# Side-chain replacements in a minibinder against a DUF2383 protein

The target was a DUF2383 domain-containing protein from Methylococcaceae.

Target sequence: MLNINKIEKLLKNEMAAAETYHQALEKFEEEAQGSEISSLQPIYEEHTEAVSELQEKIQQLGGMPPSGSGLWGSWSEALMGGAKLIGKDAMLNALLAGEKSGLDDYQDAAEDPDVPLEVSDLIKSKFMNSQQENIRVLNRLLQS

Starting minibinder, 77 residues: NDDAAEDAAADAAAEGDVVELSDLRAGLERIRVVVTEARKAVRRGSLTREKIRKVIRIIRKMIRLQPRDYRRWREAQ

The site was largely helical. Target Leu71, Trp72, Trp75 and Leu79 formed a nonpolar surface that continued past Ala78 and Gly82 to Leu85 and Ile86, with Lys9, Lys12, Glu77 and Asn93 along its borders. The binder addressed it mainly with its second and third helices. All structures and effects described here came from computational prediction and may not reflect real binding.

Each trial modified the current lead, the best design up to that point, and was compared with it.

## Trial 1: I31M+V33Y

In binder helix 2, Ile31 rested on target Trp75 and Val33 on target Asn93. The pair of replacements was evaluated for binding, and the prediction was unfavorable. The variant could not be placed reliably on the target, so its contacts offered no explanation. The starting design remained the current lead.

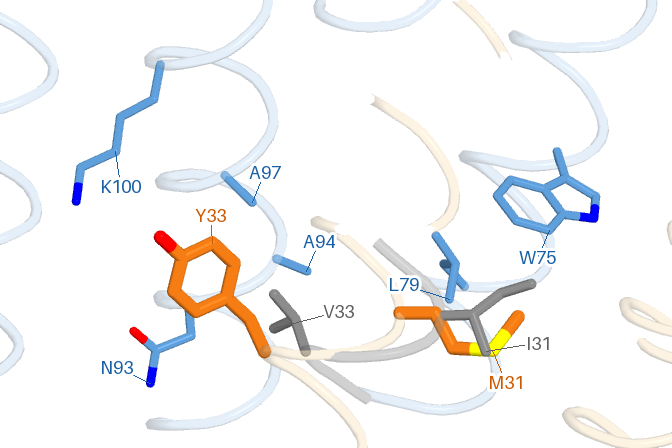
V33Y and I31M near target Trp75, Leu79 and Asn93, with old side chains in gray, new ones in orange and target residues in blue. Only one of the repeated predictions is pictured each time, with dashes for its possible hydrogen bonds; some don't hold up in repeat predictions, and the text doesn't count them.

## Trial 2: E37R+L65R

Binder Glu37, in helix 2, lay against target Ile86, Ala90 and Asn93 and hydrogen-bonded to the asparagine. Leu65, in helix 3, covered target Ser74 and Trp75. Grafting both arginines onto the current lead greatly loosened its predicted grip. No dependable arrangement emerged. Losing a hydrogen-bond acceptor or putting a charge on a nonpolar contact could each have been responsible.

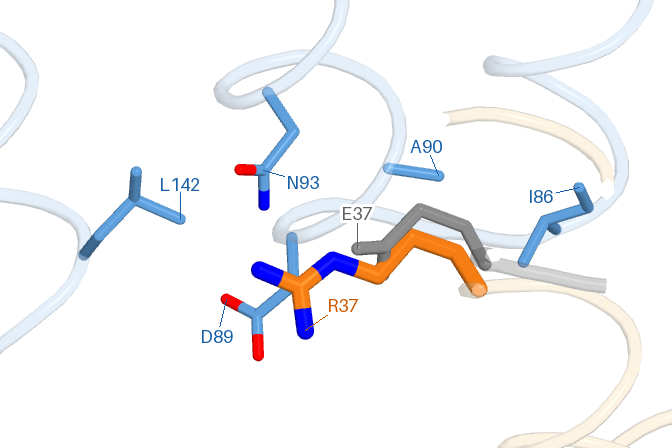
E37R beside target Ile86, Asp89, Ala90 and Asn93.

## Trial 3: L21E+K54E

Binder Leu21, in helix 2, had no lasting target contact, while Lys54, in helix 3, leaned on target Leu85. Predicted affinity stayed about level, and the pair was not adopted. Binder Glu21 remained uninvolved and Glu54 still met Leu85, suggesting that this contact used the side chain's methylene groups and tolerated either charge.

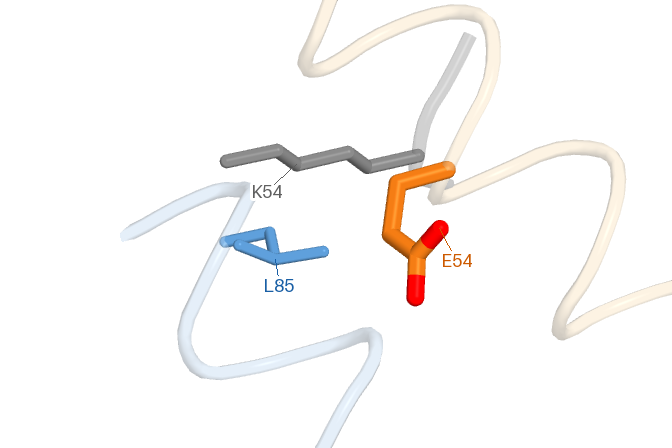
K54E beside target Leu85.

## Trial 4: E37L+A38V

These replacements altered binder Glu37, the hydrogen-bond partner of target Asn93, and its neighbor Ala38, which grazed target Ile86. The computed verdict on binding was strongly unfavorable, and the complex was left poorly defined. Leucine could not have preserved the side-chain hydrogen bond, although the branched valine may also have crowded the interface or strained the helix.

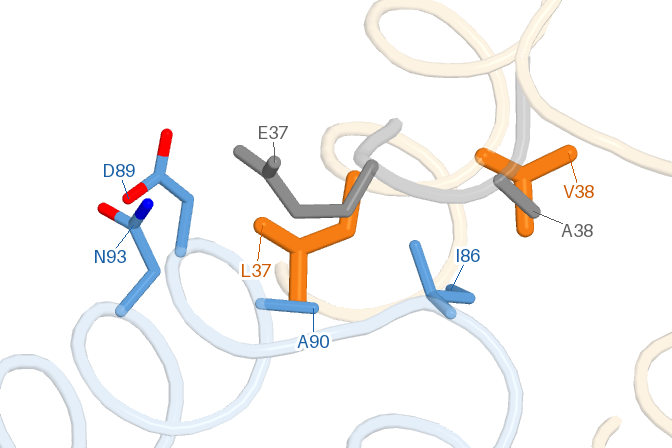
E37L and A38V near target Ile86, Ala90 and Asn93.

## Trial 5: E37D+L47K

Binder Glu37, facing target Ala90 and Asn93, was shortened, and loop residue Leu47, which brushed target Leu85 and Ile86, became lysine. The modelled hold on the target weakened sharply, with no trustworthy placement. Aspartate kept the charge but may have lacked the reach, while lysine may have been unwelcome beside two nonpolar residues.

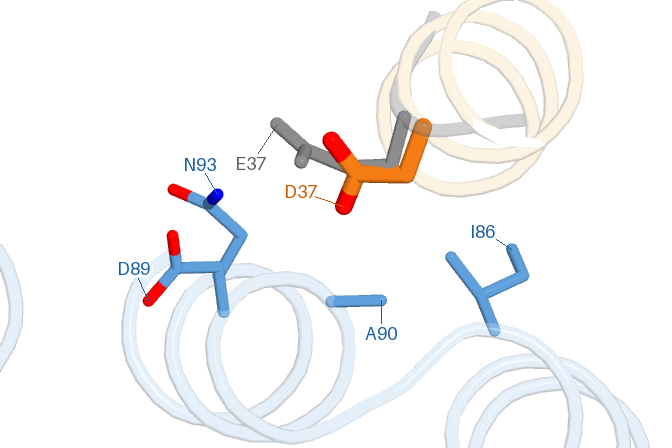
E37D near target Asp89, Ala90 and Asn93.

## Trial 6: L47Y+I58K

Binder Leu47 lay at the fringe of target Leu85 and Ile86, and Ile58, in helix 3, sat over target Ala78 and Gly82. Predicted affinity fell steeply. The new contacts could not be assigned, but small target residues let a helix approach closely, and lysine there may have lost water without gaining a countercharge. The tyrosine's share was unknown.

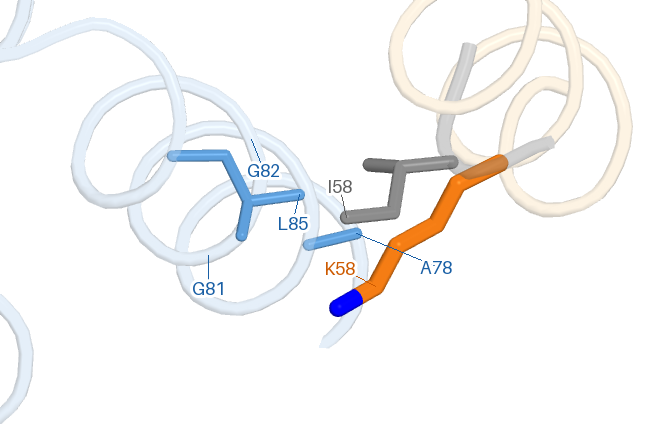
I58K opposite target Ala78, Gly81, Gly82 and Leu85.

## Trial 7: E37H+M62Y

Binder Glu37 engaged target Asn93, while Met62, in helix 3, spanned target Trp75, Ala78 and Leu79. On evaluation, the expected effect on binding was unfavorable. The binding geometry was uncertain. Both replacements exchanged a flexible chain for a rigid ring, and either might have fitted less well.

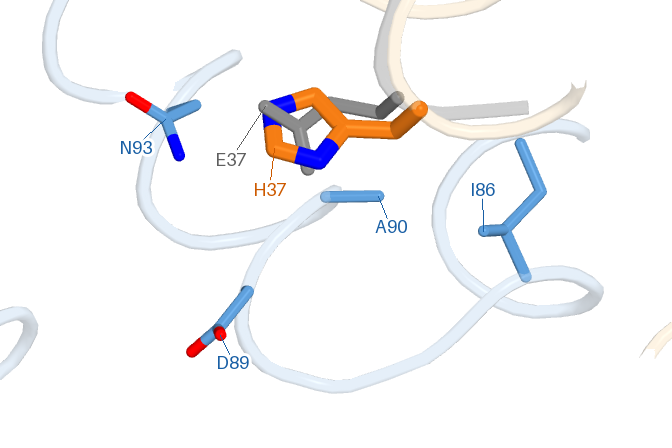
E37H near target Ile86, Ala90 and Asn93.

## Trial 8: A41V+L65I

Ala41, in binder helix 2, scarcely reached target Ile86, and binder Leu65 contacted target Ser74 and Trp75. Introducing the pair loosened the predicted grip, so the starting design still led. No reliable complex was obtained. Both new side chains branch next to the backbone, which may have suited these helices poorly despite the conserved nonpolar character.

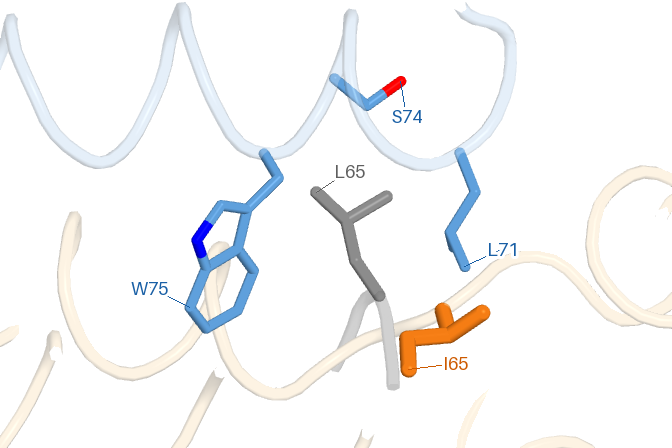
L65I near target Leu71, Ser74 and Trp75.

## Trial 9: G27A+V55L

Gly27, in binder helix 2, only skimmed target Trp72 and Trp75, while Val55, in helix 3, met target Leu85 and Ile86. Predicted affinity rose, and the variant became the current lead.

Binder Ala27 now nestled against both tryptophans, and Leu55 against target Gly82 and Ile86. The binder shifted, bringing its Arg30 onto target Ala97, though also placing its Asp23 and Glu37 near the like charges of target Asp105 and Asp89, respectively. Fuller nonpolar packing plausibly outweighed that repulsion, but neither replacement could be credited alone.

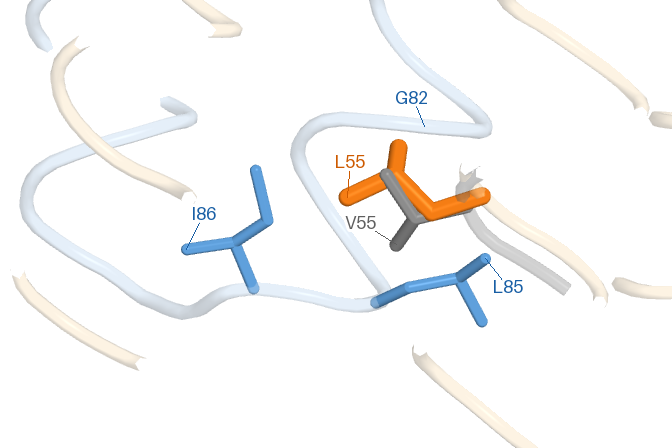
V55L beside target Gly82, Leu85 and Ile86.

## Trial 10: A26V+V33L

In binder helix 2, Ala26 made glancing contact with target Ser101, and Val33 rested on target Asn93. The prediction for binding was unfavorable, and the pair was dropped. Binder Val26 reached target Trp72, Leu33 stayed on Asn93, and a shift let binder Arg30 hydrogen-bond to Ser101. These apparently useful contacts did not explain the decline.

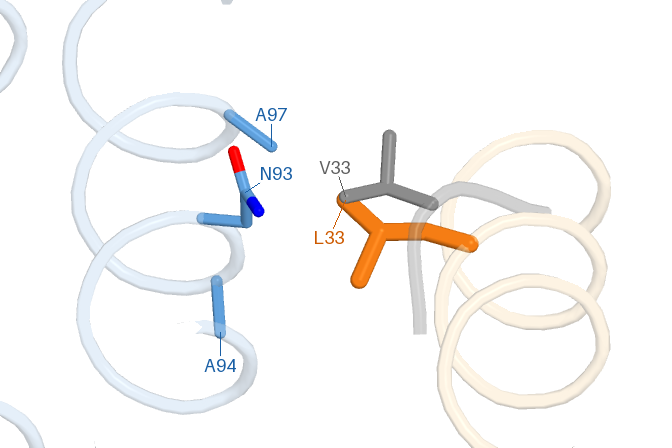
V33L near target Asn93, Ala94 and Ala97.

## Trial 11: A27E+I58N

Binder Ala27 abutted target Trp72 and Trp75, while Ile58 now only lightly touched target Ala78, Gly82 and Leu85. Placing these replacements in the current lead severely weakened its modelled hold, and the variant found no well-supported position. Polar groups facing largely nonpolar surfaces probably carried a cost in lost hydration.

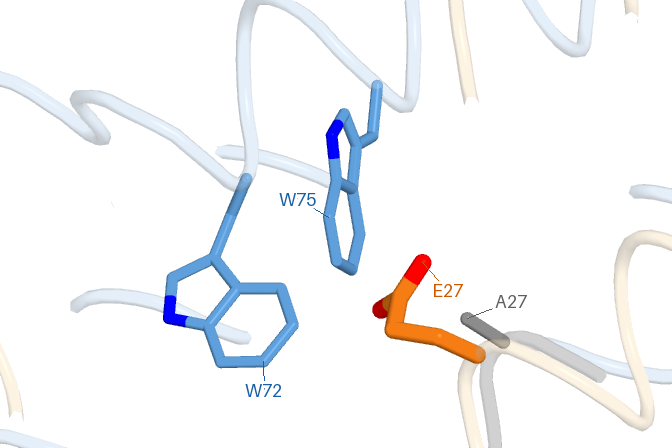
A27E beside target Trp72 and Trp75.

## Trial 12: V19F+V34Y

Binder Val19, in a loop, had no persistent target partner, and Val34, in helix 2, touched target Leu79. Computed affinity dropped sharply. With no reliable structure, the cause remained open: tyrosine may have buried an unsatisfied hydroxyl, or phenylalanine may have disturbed the loop.

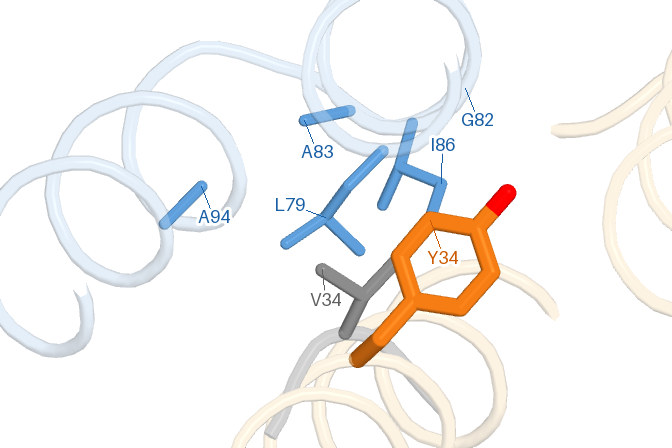
V34Y near target Leu79, Gly82, Ala83 and Ile86.

## Trial 13: V34F+P67E

Binder Val34, on target Leu79, was replaced together with Pro67, a helix 3 residue without a regular target contact. The predicted effect on binding was strongly favorable, and both replacements entered the current lead.

Binder Phe34 extended from target Leu79 to Gly82 and Ile86, while Glu67 stayed off the interface. As the binder resettled, its Asp17 formed a salt bridge with target Lys12 and a hydrogen bond to the backbone of target Leu71. Its Arg30 traded target Ala97 for a hydrogen bond to Ser101, and its Glu37 moved clear of target Asp89.

The ring probably filled space left by the glycine's missing side chain, without tyrosine's hydroxyl to accommodate. Removing a proline from the helix may also have helped.

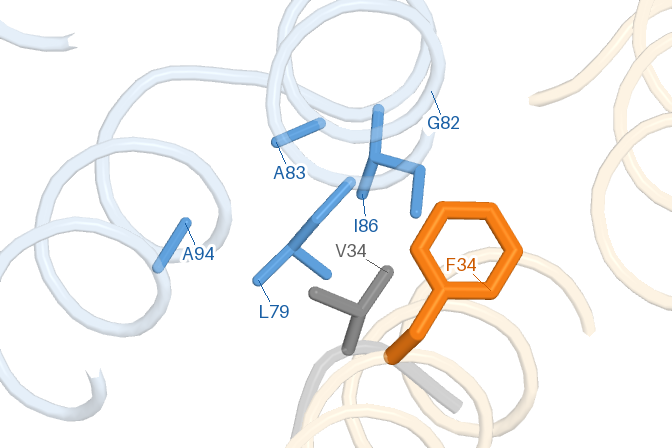
V34F near target Leu79, Gly82, Ala83 and Ile86.

## Trial 14: A27G+K51Q

Binder Ala27 lay on target Trp72 and Trp75, and Lys51, in helix 3, grazed target Leu85. Grafting on the pair left the predicted grip essentially unchanged, and the current lead stood. Gly27 and Gln51 made only faint contact with those partners, while binder Glu20 gained a salt bridge to target Lys6 and binder Lys61 met target Ala78. The alanine's methyl group appeared dispensable here, or its loss was offset.

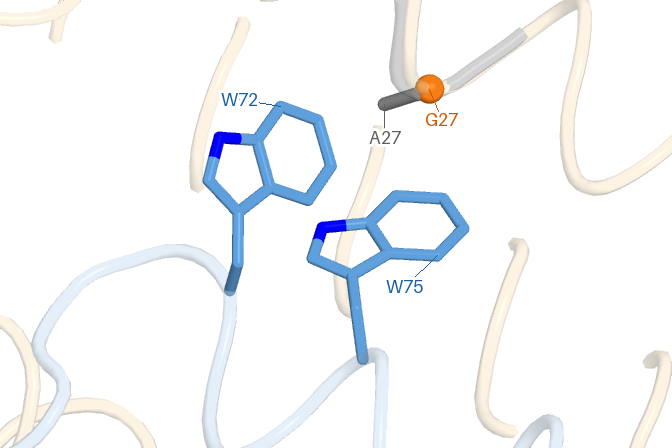
A27G beside target Trp72 and Trp75.

## Trial 15: K51V+M62Y

Binder Lys51 brushed target Leu85, and Met62 fitted against target Trp75, Ala78 and Leu79. Expected affinity went far down. Binder Val51 settled on Leu85, and Tyr62 kept Trp75 and Leu79 but lost Ala78. Binder Ala27 also left Trp75, and binder Arg30 left Trp75 and Leu79 while gaining a hydrogen bond to target Ser76. The bulky ring may have disrupted its neighbors' packing, consistent with trial 7, although M62Y was never tested alone.

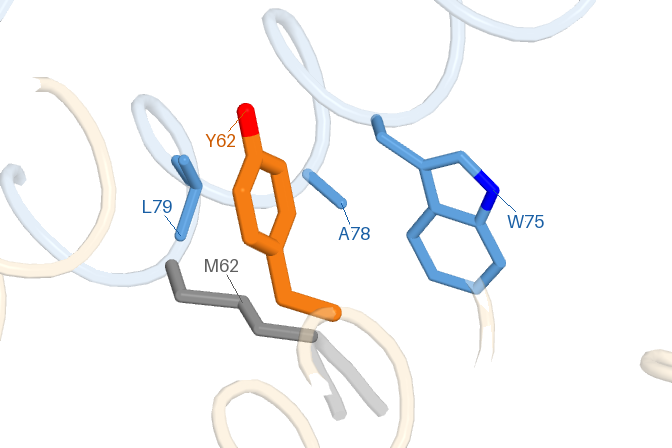
M62Y beside target Trp75, Ala78 and Leu79.

## Trial 16: A27G+K61R

Binder Ala27 contacted target Trp72 and Trp75, while Lys61, in helix 3, hardly reached target Glu77 and Ala78. The computed assessment of binding was favorable, making this variant the current lead.

Binder Arg61 formed a salt bridge with Glu77 and lay against Ala78. Gly27 again had little contact with the tryptophans, and binder Glu20 again paired with target Lys6. Because A27G had been neutral alongside K51Q, arginine was the likelier source of the gain, its longer side chain presumably reaching the carboxylate more readily.

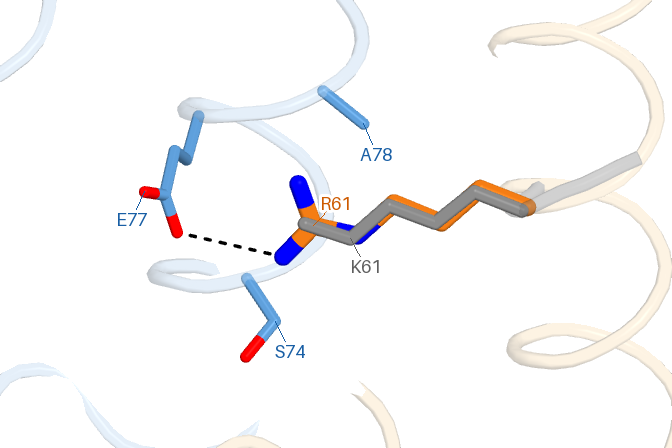
K61R near target Ser74, Glu77 and Ala78.

## Trial 17: V19F+F34R

Binder Val19 had no sustained target contact, whereas Phe34 covered target Leu79, Gly82 and Ile86. The replacements greatly loosened the predicted grip, leaving no credible binding geometry. A charge in that nonpolar hollow was the likely problem. However, V19F accompanied both the tyrosine and the arginine at position 34, so it could have contributed to both losses.

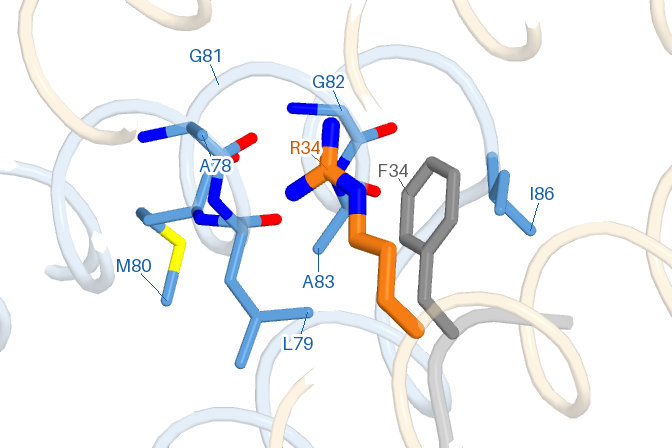
F34R, with the variant overlaid on the earlier design's pose, near target Leu79, Gly82 and Ile86.

## Trial 18: R49P+L55V

In binder helix 3, Arg49 made no consistent target contact, and Leu55 lay across target Gly82, Leu85 and Ile86. Predicted affinity was about flat, and the pair was not kept. Binder Pro49 remained uninvolved, and Val55 merely grazed Ile86. Leucine's extra packing seemed unnecessary in this setting, perhaps because binder Phe34 covered part of the same surface.

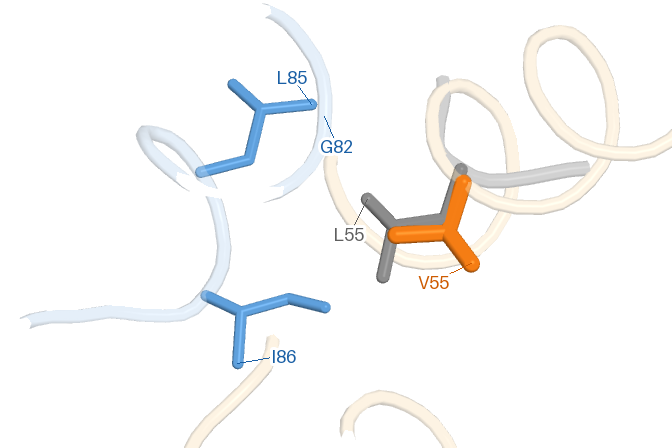
L55V beside target Gly82, Leu85 and Ile86.

## The resulting design: V34F+V55L+K61R+P67E

The best design came from trial 16. It was predicted to bind far better than the start, with a confidently modelled interface. Four replacements remained, position 27 having returned to glycine.

Final sequence: NDDAAEDAAADAAAEGDVVELSDLRAGLERIRVFVTEARKAVRRGSLTREKIRKLIRIIRRMIRLQERDYRRWREAQ

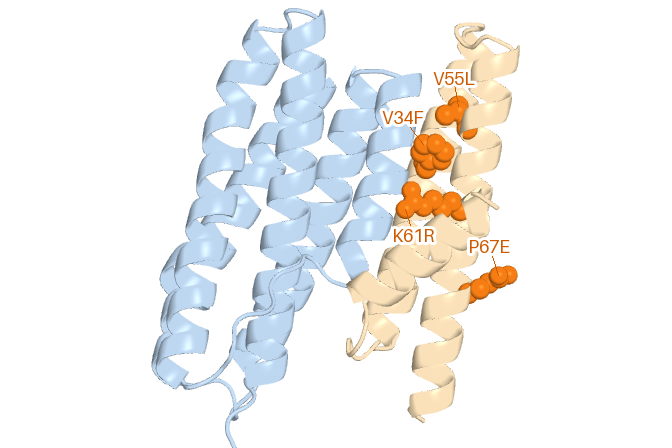
The whole final complex, with the target in pale blue, the binder in pale orange and side chains that differ from the start as orange spheres.

## What the target asked of a binder

The predictions favored two helices covering the target's nonpolar strip from Trp72 to Ile86. Binder Arg30, Ile31, Met62, Leu65 and Gln66 gathered around target Trp75, and Phe34 lay over target Leu79, Gly82 and Ile86. That phenylalanine, introduced with P67E, accompanied the largest gain. Binder position 27 accepted glycine or alanine, and position 55 valine or leucine.

Around this strip, the predictions favored polar side chains with sufficient reach: binder Arg61 for target Glu77, binder Glu37 for target Asn93, and binder Asp17, Glu20 and Asp23 for the target's cluster of Lys6, Lys9 and Lys12. Binder position 54 tolerated either charge.

The predictions disfavored variants that replaced binder Glu37, put tyrosine at 34 or 62, or brought charged or polar groups to 27, 34, 58 or 65. Since all replacements came in pairs, these cautions were inferences. Together they pointed to keeping the central packing nonpolar and closely fitted, with charged groups placed where they could reach water or a partner.